A tyrosine on one of the target's helices stands out in this binding site, among leucines, isoleucines, charged side chains and stretches of loop. The target is a Syndetin C-terminal domain-containing protein from Populus tomentosa, possibly just one domain of it, and the binder is a 72-residue minibinder with three helices. All structures and binding outcomes here are predicted, and none is measured.

Target sequence: MHKKPSTGWFSMLAYTSDDQFPMYVDRIANAKWEVKELGLEHNGYVDLLLGEFKHYKTRLAHGGIHKEVQDRLLEYGLEIVAETLIEGLSRVKRCSNEGRALMSLDLQVLINGLQHFVPVNVKPKLQMVETFIKAYYLPETEYVHWARAHPEYRKNQIVGLVNLVATMKGWKRKTRLEVIEKIE

Starting binder: MITKEELADELNQILDDVLFSDEMSELLNKAWELGGDKGVKSVFKAYRKYRSEIFKIVLDEFDKAEKKLSED

A model of the two together, with the target as the first chain:
Amino acid sequence: MHKKPSTGWFSMLAYTSDDQFPMYVDRIANAKWEVKELGLEHNGYVDLLLGEFKHYKTRLAHGGIHKEVQDRLLEYGLEIVAETLIEGLSRVKRCSNEGRALMSLDLQVLINGLQHFVPVNVKPKLQMVETFIKAYYLPETEYVHWARAHPEYRKNQIVGLVNLVATMKGWKRKTRLEVIEKIE
Amino acid sequence: MITKEELADELNQILDDVLFSDEMSELLNKAWELGGDKGVKSVFKAYRKYRSEIFKIVLDEFDKAEKKLSED
Repeated sequence: MHKKPSTGWFSMLAYTSDDQFPMYVDRIANAKWEVKELGLEHNGYVDLLLGEFKHYKTRLAHGGIHKEVQDRLLEYGLEIVAETLIEGLSRVKRCSNEGRALMSLDLQVLINGLQHFVPVNVKPKLQMVETFIKAYYLPETEYVHWARAHPEYRKNQIVGLVNLVATMKGWKRKTRLEVIEKIE
Repeated sequence: MITKEELADELNQILDDVLFSDEMSELLNKAWELGGDKGVKSVFKAYRKYRSEIFKIVLDEFDKAEKKLSED
């Protein structure tokens, strides 16, 4: 008899310590993003996150928390989902253009699913994730300016993106190091 | 002796139960009455911060204990 399956507990703590166990961050980072073709299937972590958010909502409704507070905590839950996605995506080491399109598909499926659980429009709350996905396509000369214009991302997250792009687009080593130095 | 994964699972369950407890519900409701959005966010941020710190401390102490037991 194996022990209980890993709990899919809500990943509220994924980014608050250097030494935590960031299950969803790891699942996103280690998904297969170097694909040759875009299929119609999203990655499984999306279904897990939707299940976790539904569980979170159910737990909030069970106790004595007033409806107004429940709604605010659900909205804050969307911010945590956005944080989790950005951290996971920032750790991706290799990605094809088809893989970047798959990230957008995953995000759209997640937005549509989360909309069932919250009284606010989900898409604006996850817009920073879409912006981060699309930044992959920036010219190499734009990343320093982009980083300075987007203080909502941590510097190491932006460095992770630049390293990915530099790897996949074959940037000169000197250029990669100069861009990263100016961002850090 | 429990595994690190089993300890992490138990700790996660305990900290989740704290978040959804009657006492936390009362605190969150009171924070809303006193400070609205800012009050609720402050309580929730404090919970997240201390949950992270508790997790780190407990698992670090587990690692130290596990290293000590592996001395042979």

At the start, that tyrosine, target Tyr76, meets Phe44 and Arg48 of the binder's third helix. The second helix lies along the target's loop from Gly64 to His66, and the first reaches target Tyr56, Arg59 and Leu60. Every change is made in the binder, and each trial is compared with the baseline, the best design so far.

What happens when Leu28Tyr in the second helix is paired with Phe44Leu in the third? The modelled interaction gets weaker, so neither is kept. Position 28 trades target Ile65 for Leu73, the smaller Leu44 no longer reaches target Ile80, and binder Asp37 stops packing against target Arg72. Poorer hydrophobic fit is a plausible cause, though either change could be responsible.

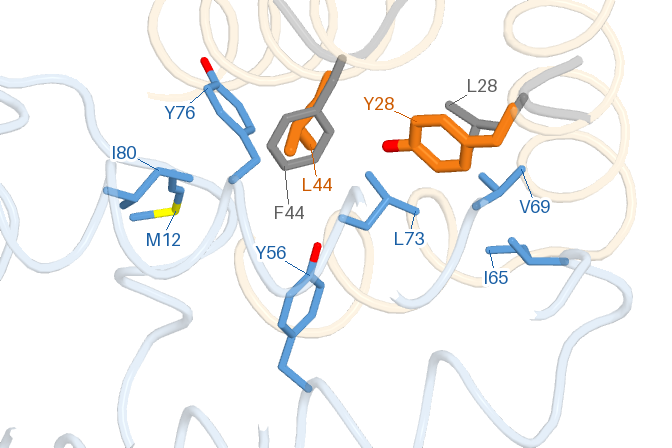
Leu28Tyr and Phe44Leu, with old side chains in gray, new ones in orange, and target residues including Ile65, Leu73, Tyr76 and Ile80 in blue. Here and below, any dashes link polar atoms that lie close in one sampled model; a bond that most other predictions lack is treated as absent in the text.

How does the binder fare with Phe20Arg in the first helix and Lys45Ile in the third? The pair is expected to reduce affinity greatly and is dropped. Phe20 lies against target Tyr56, Arg59 and Leu60, whereas Lys45 only grazes target Tyr76. The variant cannot be placed reliably, but a positive charge would presumably sit badly beside a leucine and another arginine.

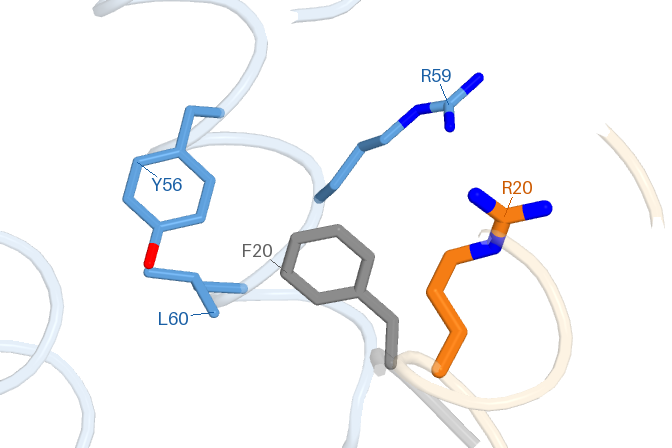
Phe20Arg with target Tyr56, Arg59 and Leu60.

What about Phe20His, together with Lys41Arg in the third helix? Again the modelled interaction gets much weaker, and the baseline stands. His20 keeps target Arg59 and Leu60 but loses Tyr56, and a new salt bridge from binder Asp16 to Arg59 does not compensate. Since Arg41 preserves the lysine's bridge to target Glu79, suspicion falls on the smaller, more polar ring at position 20.

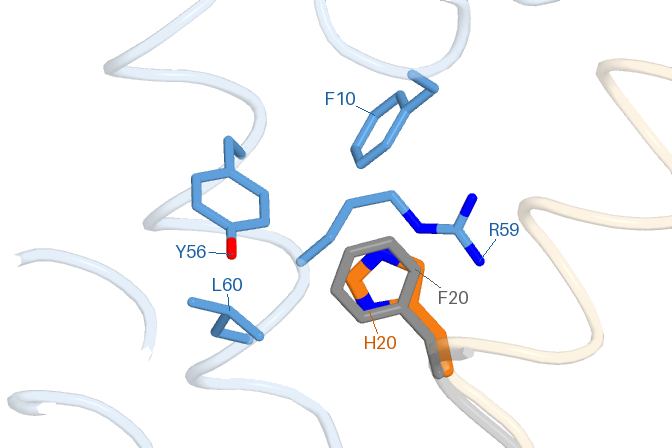
Phe20His among target Phe10, Tyr56, Arg59 and Leu60.

What do Asp9Glu and Asp17Val, both in the first helix, do together? They are expected to reduce affinity and are set aside. The longer Glu9 rests against target Pro5, where aspartate only brushed Thr7. Valine, however, cannot make Asp17's salt bridge with target Arg59, and binder Phe20 loses target Tyr56. Those losses probably outweigh the added packing.

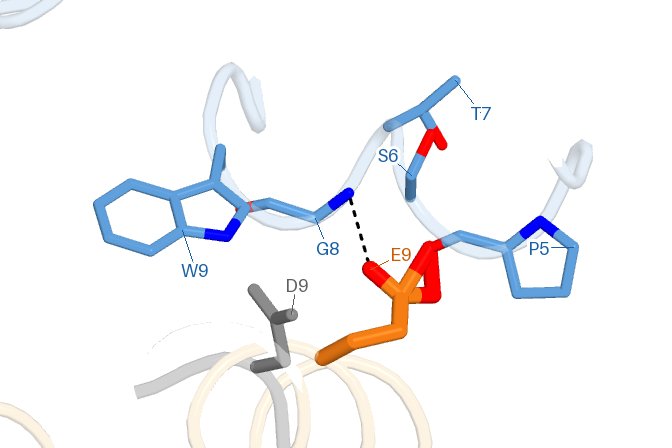
Asp9Glu beside the target stretch from Pro5 to Trp9.

Does Lys41His, on its own, make a difference? Predicted affinity stays about the same, so lysine remains. The salt bridge to target Glu79 gives way to packing between the histidine and target Tyr76, and one contact may roughly pay for the other.

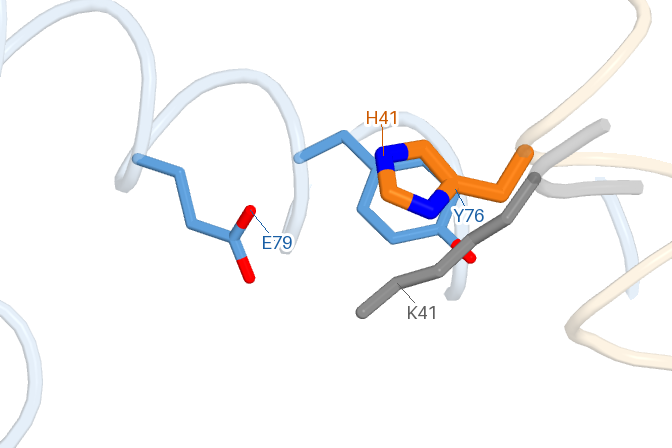
Lys41His with target Tyr76 and Glu79.

What follows from Leu19Phe in the first helix combined with Lys41Arg? The modelled interaction gets stronger, and both changes enter the baseline. Leu19 has no lasting contact, but the larger phenylalanine reaches target Leu73. Arg41 lies against target Tyr76 while still bridging to Glu79, as suits a side chain with a flat, charged tip. The binder also shifts, and its Asp37 gains hydrogen bonds with Tyr76. This trial cannot divide the credit between the changes.

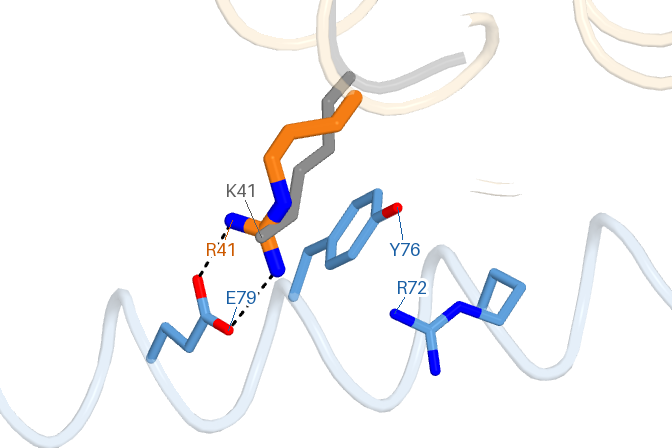
Lys41Arg with target Arg72, Tyr76 and Glu79.

How does this baseline respond to Glu5Ala in the first helix and Arg48Leu in the third? The modelled interaction hardly changes, and neither is adopted. Position 5 makes no steady contact in either form. Leu48 gives up target Ile80 and the salt bridge to Glu83, keeps Leu13 and picks up Phe10, which binder Phe20 also meets as the binder moves. New hydrophobic contact seems to offset the losses.

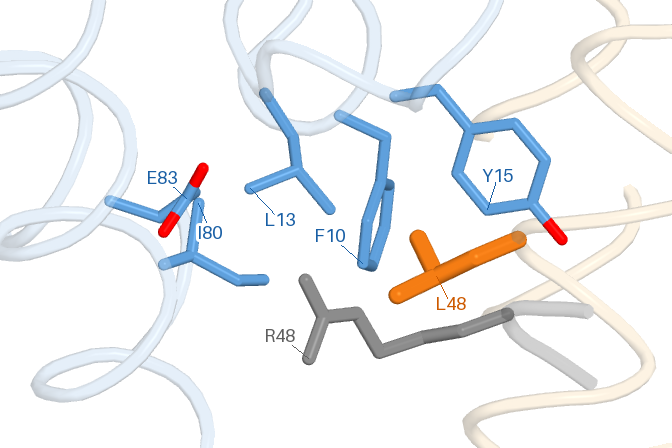
Arg48Leu with target Phe10, Leu13, Tyr15, Ile80 and Glu83.

What is the effect of Asn29Gln in the second helix along with Arg41Gln? Affinity is expected to fall, so both are discarded. Asn29 hydrogen-bonds to the backbone of target Gly64 and His66 and nestles against Ile65 and His66; the longer glutamine retains only the His66 backbone bond. Gln41 stays on target Tyr76 but loses the Glu79 salt bridge. Other contacts rearrange, with binder Asp37 losing a hydrogen bond to Tyr76. A looser fit to the loop, the missing charge, or both may explain the result.

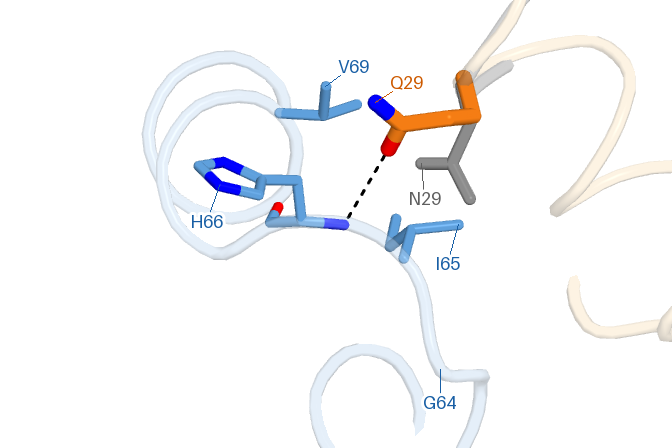
Asn29Gln beside target Gly64, Ile65, His66 and Val69.

Where does Arg48Ile alone leave the design? Its predicted affinity is about level with the baseline, which is retained. Like leucine, isoleucine exchanges target Ile80 and Glu83 for Phe10 while holding Leu13, and binder Phe20 again gains Phe10. The salt bridge appears dispensable.

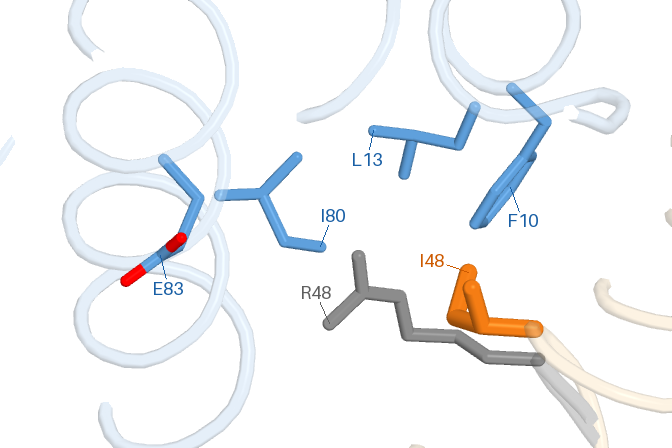
Arg48Ile with target Phe10, Leu13, Ile80 and Glu83.

And if the change is to a small polar residue, Arg48Asn? Once more the modelled interaction is essentially unchanged, and arginine stays. Asn48 keeps only target Leu13, with nothing to replace Ile80 or Glu83. This weakens the idea that new packing rescues the hydrophobic variants: more likely, the arginine's extra contacts simply add little.

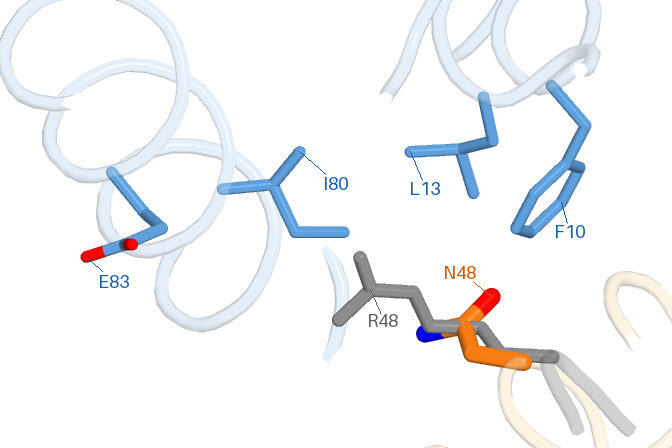
Arg48Asn with target Phe10, Leu13, Ile80 and Glu83.

What comes of Ala8Ser in the first helix with Tyr47Pro in the third? A large loss of affinity is predicted, and the pair is rejected. Neither original residue touches the target steadily, and the variant has no dependable placement, so contacts do not explain it. Proline lacks the backbone hydrogen a helix needs, and it may distort the helix that carries binder Arg41 and Phe44.

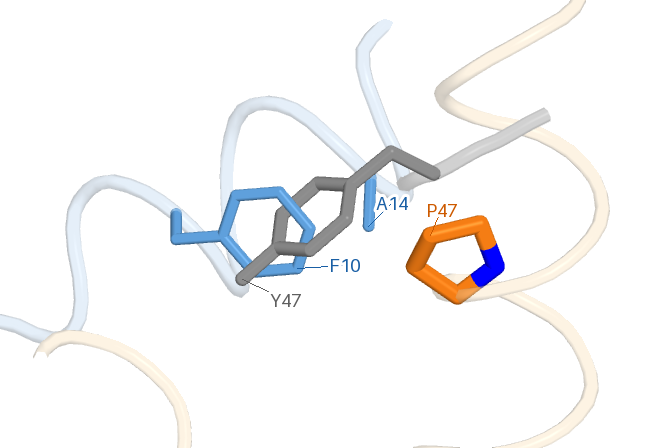
Tyr47Pro with target Phe10 and Ala14.

How does Ala8Arg compare with the baseline? It leaves predicted affinity much as it is and is not carried forward. Arginine finds no stable partner, just as alanine finds none, though binder Arg48 gains contact with target Tyr15. This tolerance at position 8 supports proline as the likelier cause of the previous loss.

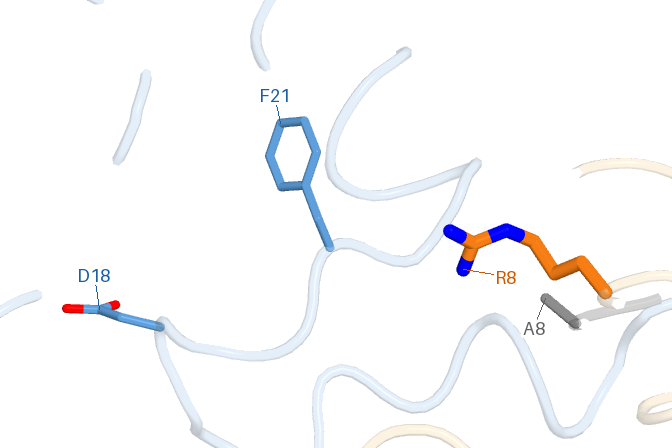
Ala8Arg with target Asp18 and Phe21.

What does the single change Phe20Ala do? It makes the modelled interaction far weaker, so phenylalanine stays. In place of a ring seated against target Tyr56, Arg59 and Leu60, a methyl group merely skims Arg59 and His62. The binder shifts, its Phe19 moves from target Leu73 to Leu60, and fresh contacts with target Leu13 and Ala14 do not make up the difference. With the arginine and histidine trials, this suggests that the patch needs a large nonpolar side chain.

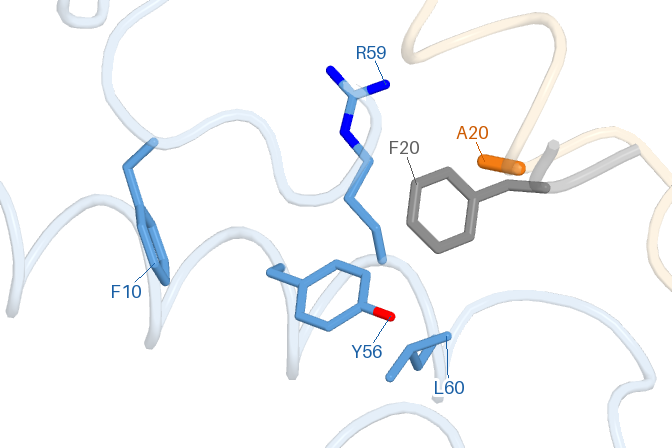
Phe20Ala among target Phe10, Tyr56, Arg59 and Leu60.

What results from Val40Leu in the third helix? This change is expected to enhance affinity, and it joins the baseline. Valine touches target Val69 and Leu73; leucine keeps both and extends to Arg72 and Tyr76, apparently filling spare room along the target helix. Elsewhere, hydrogen bonds form from binder Trp32 to target Glu68 and from binder Ser52 to the backbone of target Tyr15.

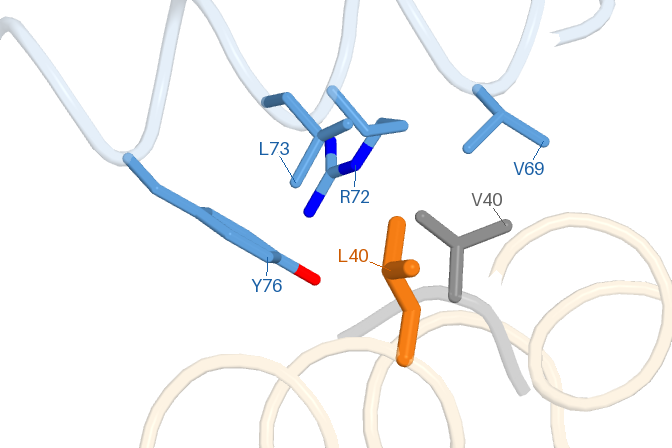
Val40Leu with target Val69, Arg72, Leu73 and Tyr76.

Does Asp16Ala in the first helix alter the picture? The modelled interaction holds about steady, and the baseline is unchanged. Both side chains rest against target Phe10, so that contact does not seem to need the carboxylate.

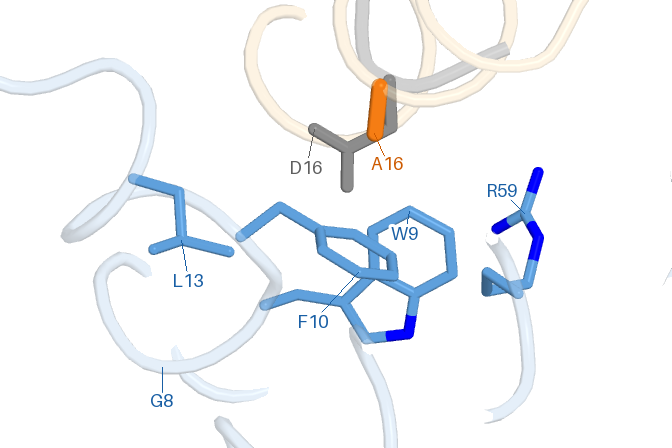
Asp16Ala with target residues including Trp9, Phe10, Leu13 and Arg59.

How do Ser25Ala and Trp32Phe, both in the second helix, work out? Little change in affinity is expected, and neither is taken up. Ala25 sits against target Gly64 and Ile65 as serine does. Phe32 loses tryptophan's hydrogen bond to target Glu68 but still covers Glu68, Val69 and Arg72, which suggests that the packing matters more than the bond.

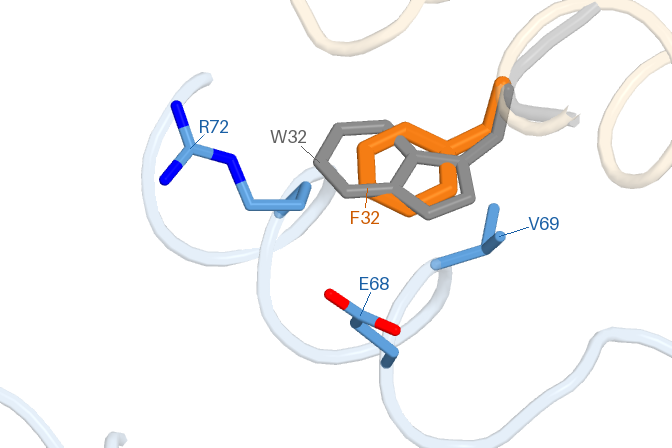
Trp32Phe with target Glu68, Val69 and Arg72.

What happens with Phe19Met? The modelled interaction gets weaker, so the ring is retained. In this baseline Phe19 spans target Leu13 and Leu73, while methionine reaches neither and only brushes Phe10. As the original leucine also lacks a steady contact, hydrophobicity alone seems insufficient here, and the ring's breadth and rigidity probably count.

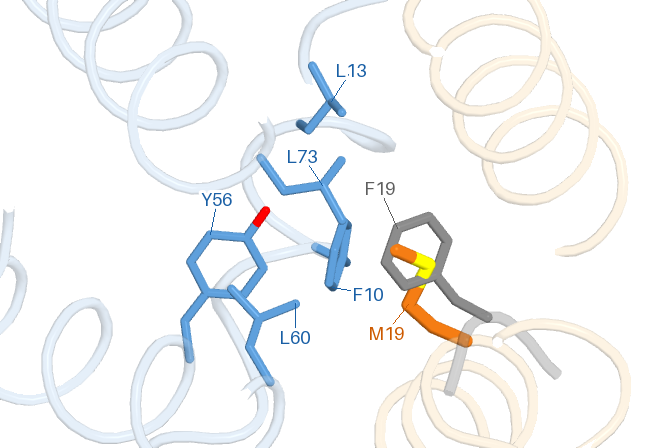
Phe19Met among target Phe10, Leu13, Tyr56, Leu60 and Leu73.

What if Trp32Phe is paired with Lys4Arg in the first helix? Predicted affinity is about the same, and the baseline stands. Neither residue at position 4 engages the target consistently, and Phe32 again keeps its packing without the hydrogen bond to target Glu68. Binder Ser52 loses its bond to target Tyr15, while binder Asp9 bonds to target Trp9 and binder Phe44 reaches target Leu13, perhaps an even trade.

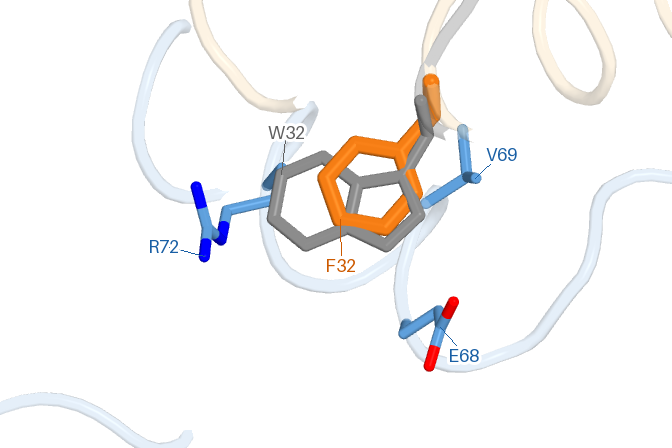
Trp32Phe beside target Glu68, Val69 and Arg72.

The best design overall carries Leu19Phe, Val40Leu and Lys41Arg. Its modelled interaction is far stronger than that of the starting binder, and its interface is predicted with confidence.

Final binder: MITKEELADELNQILDDVFFSDEMSELLNKAWELGGDKGLRSVFKAYRKYRSEIFKIVLDEFDKAEKKLSED

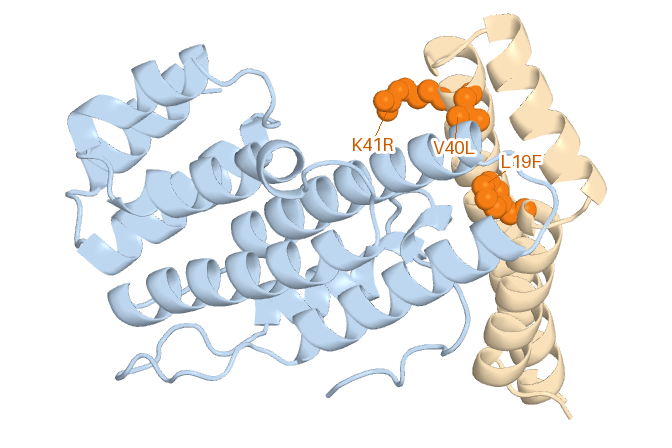
The whole final complex, with the target in pale blue, the binder in pale orange, and the side chains from Leu19Phe, Val40Leu and Lys41Arg as orange spheres.

The predictions favor a binder with neighbouring aromatic rings on its first helix: Phe20 against target Tyr56, Arg59 and Leu60, and Phe19 reaching target Leu13 and Leu73. On the third helix they favor leucine over valine at position 40, where it extends along the target helix from Val69 to Tyr76. Arginine at 41 can meet both target Tyr76 and Glu79, although its benefit is seen only alongside Phe19. On the less certain evidence of paired changes, they also favor keeping binder Asp17 for its salt bridge to target Arg59, binder Asn29 for its hydrogen bonds to the target's loop, and binder Leu28 and Phe44 for hydrophobic packing.

Binder positions 4, 5, 8, 16, 25 and 48 look more forgiving, and position 32 accepts either tryptophan or phenylalanine. The choices to avoid, by these predictions, are a small, polar or charged residue at 20, methionine in place of the ring at 19, and probably proline within the third helix.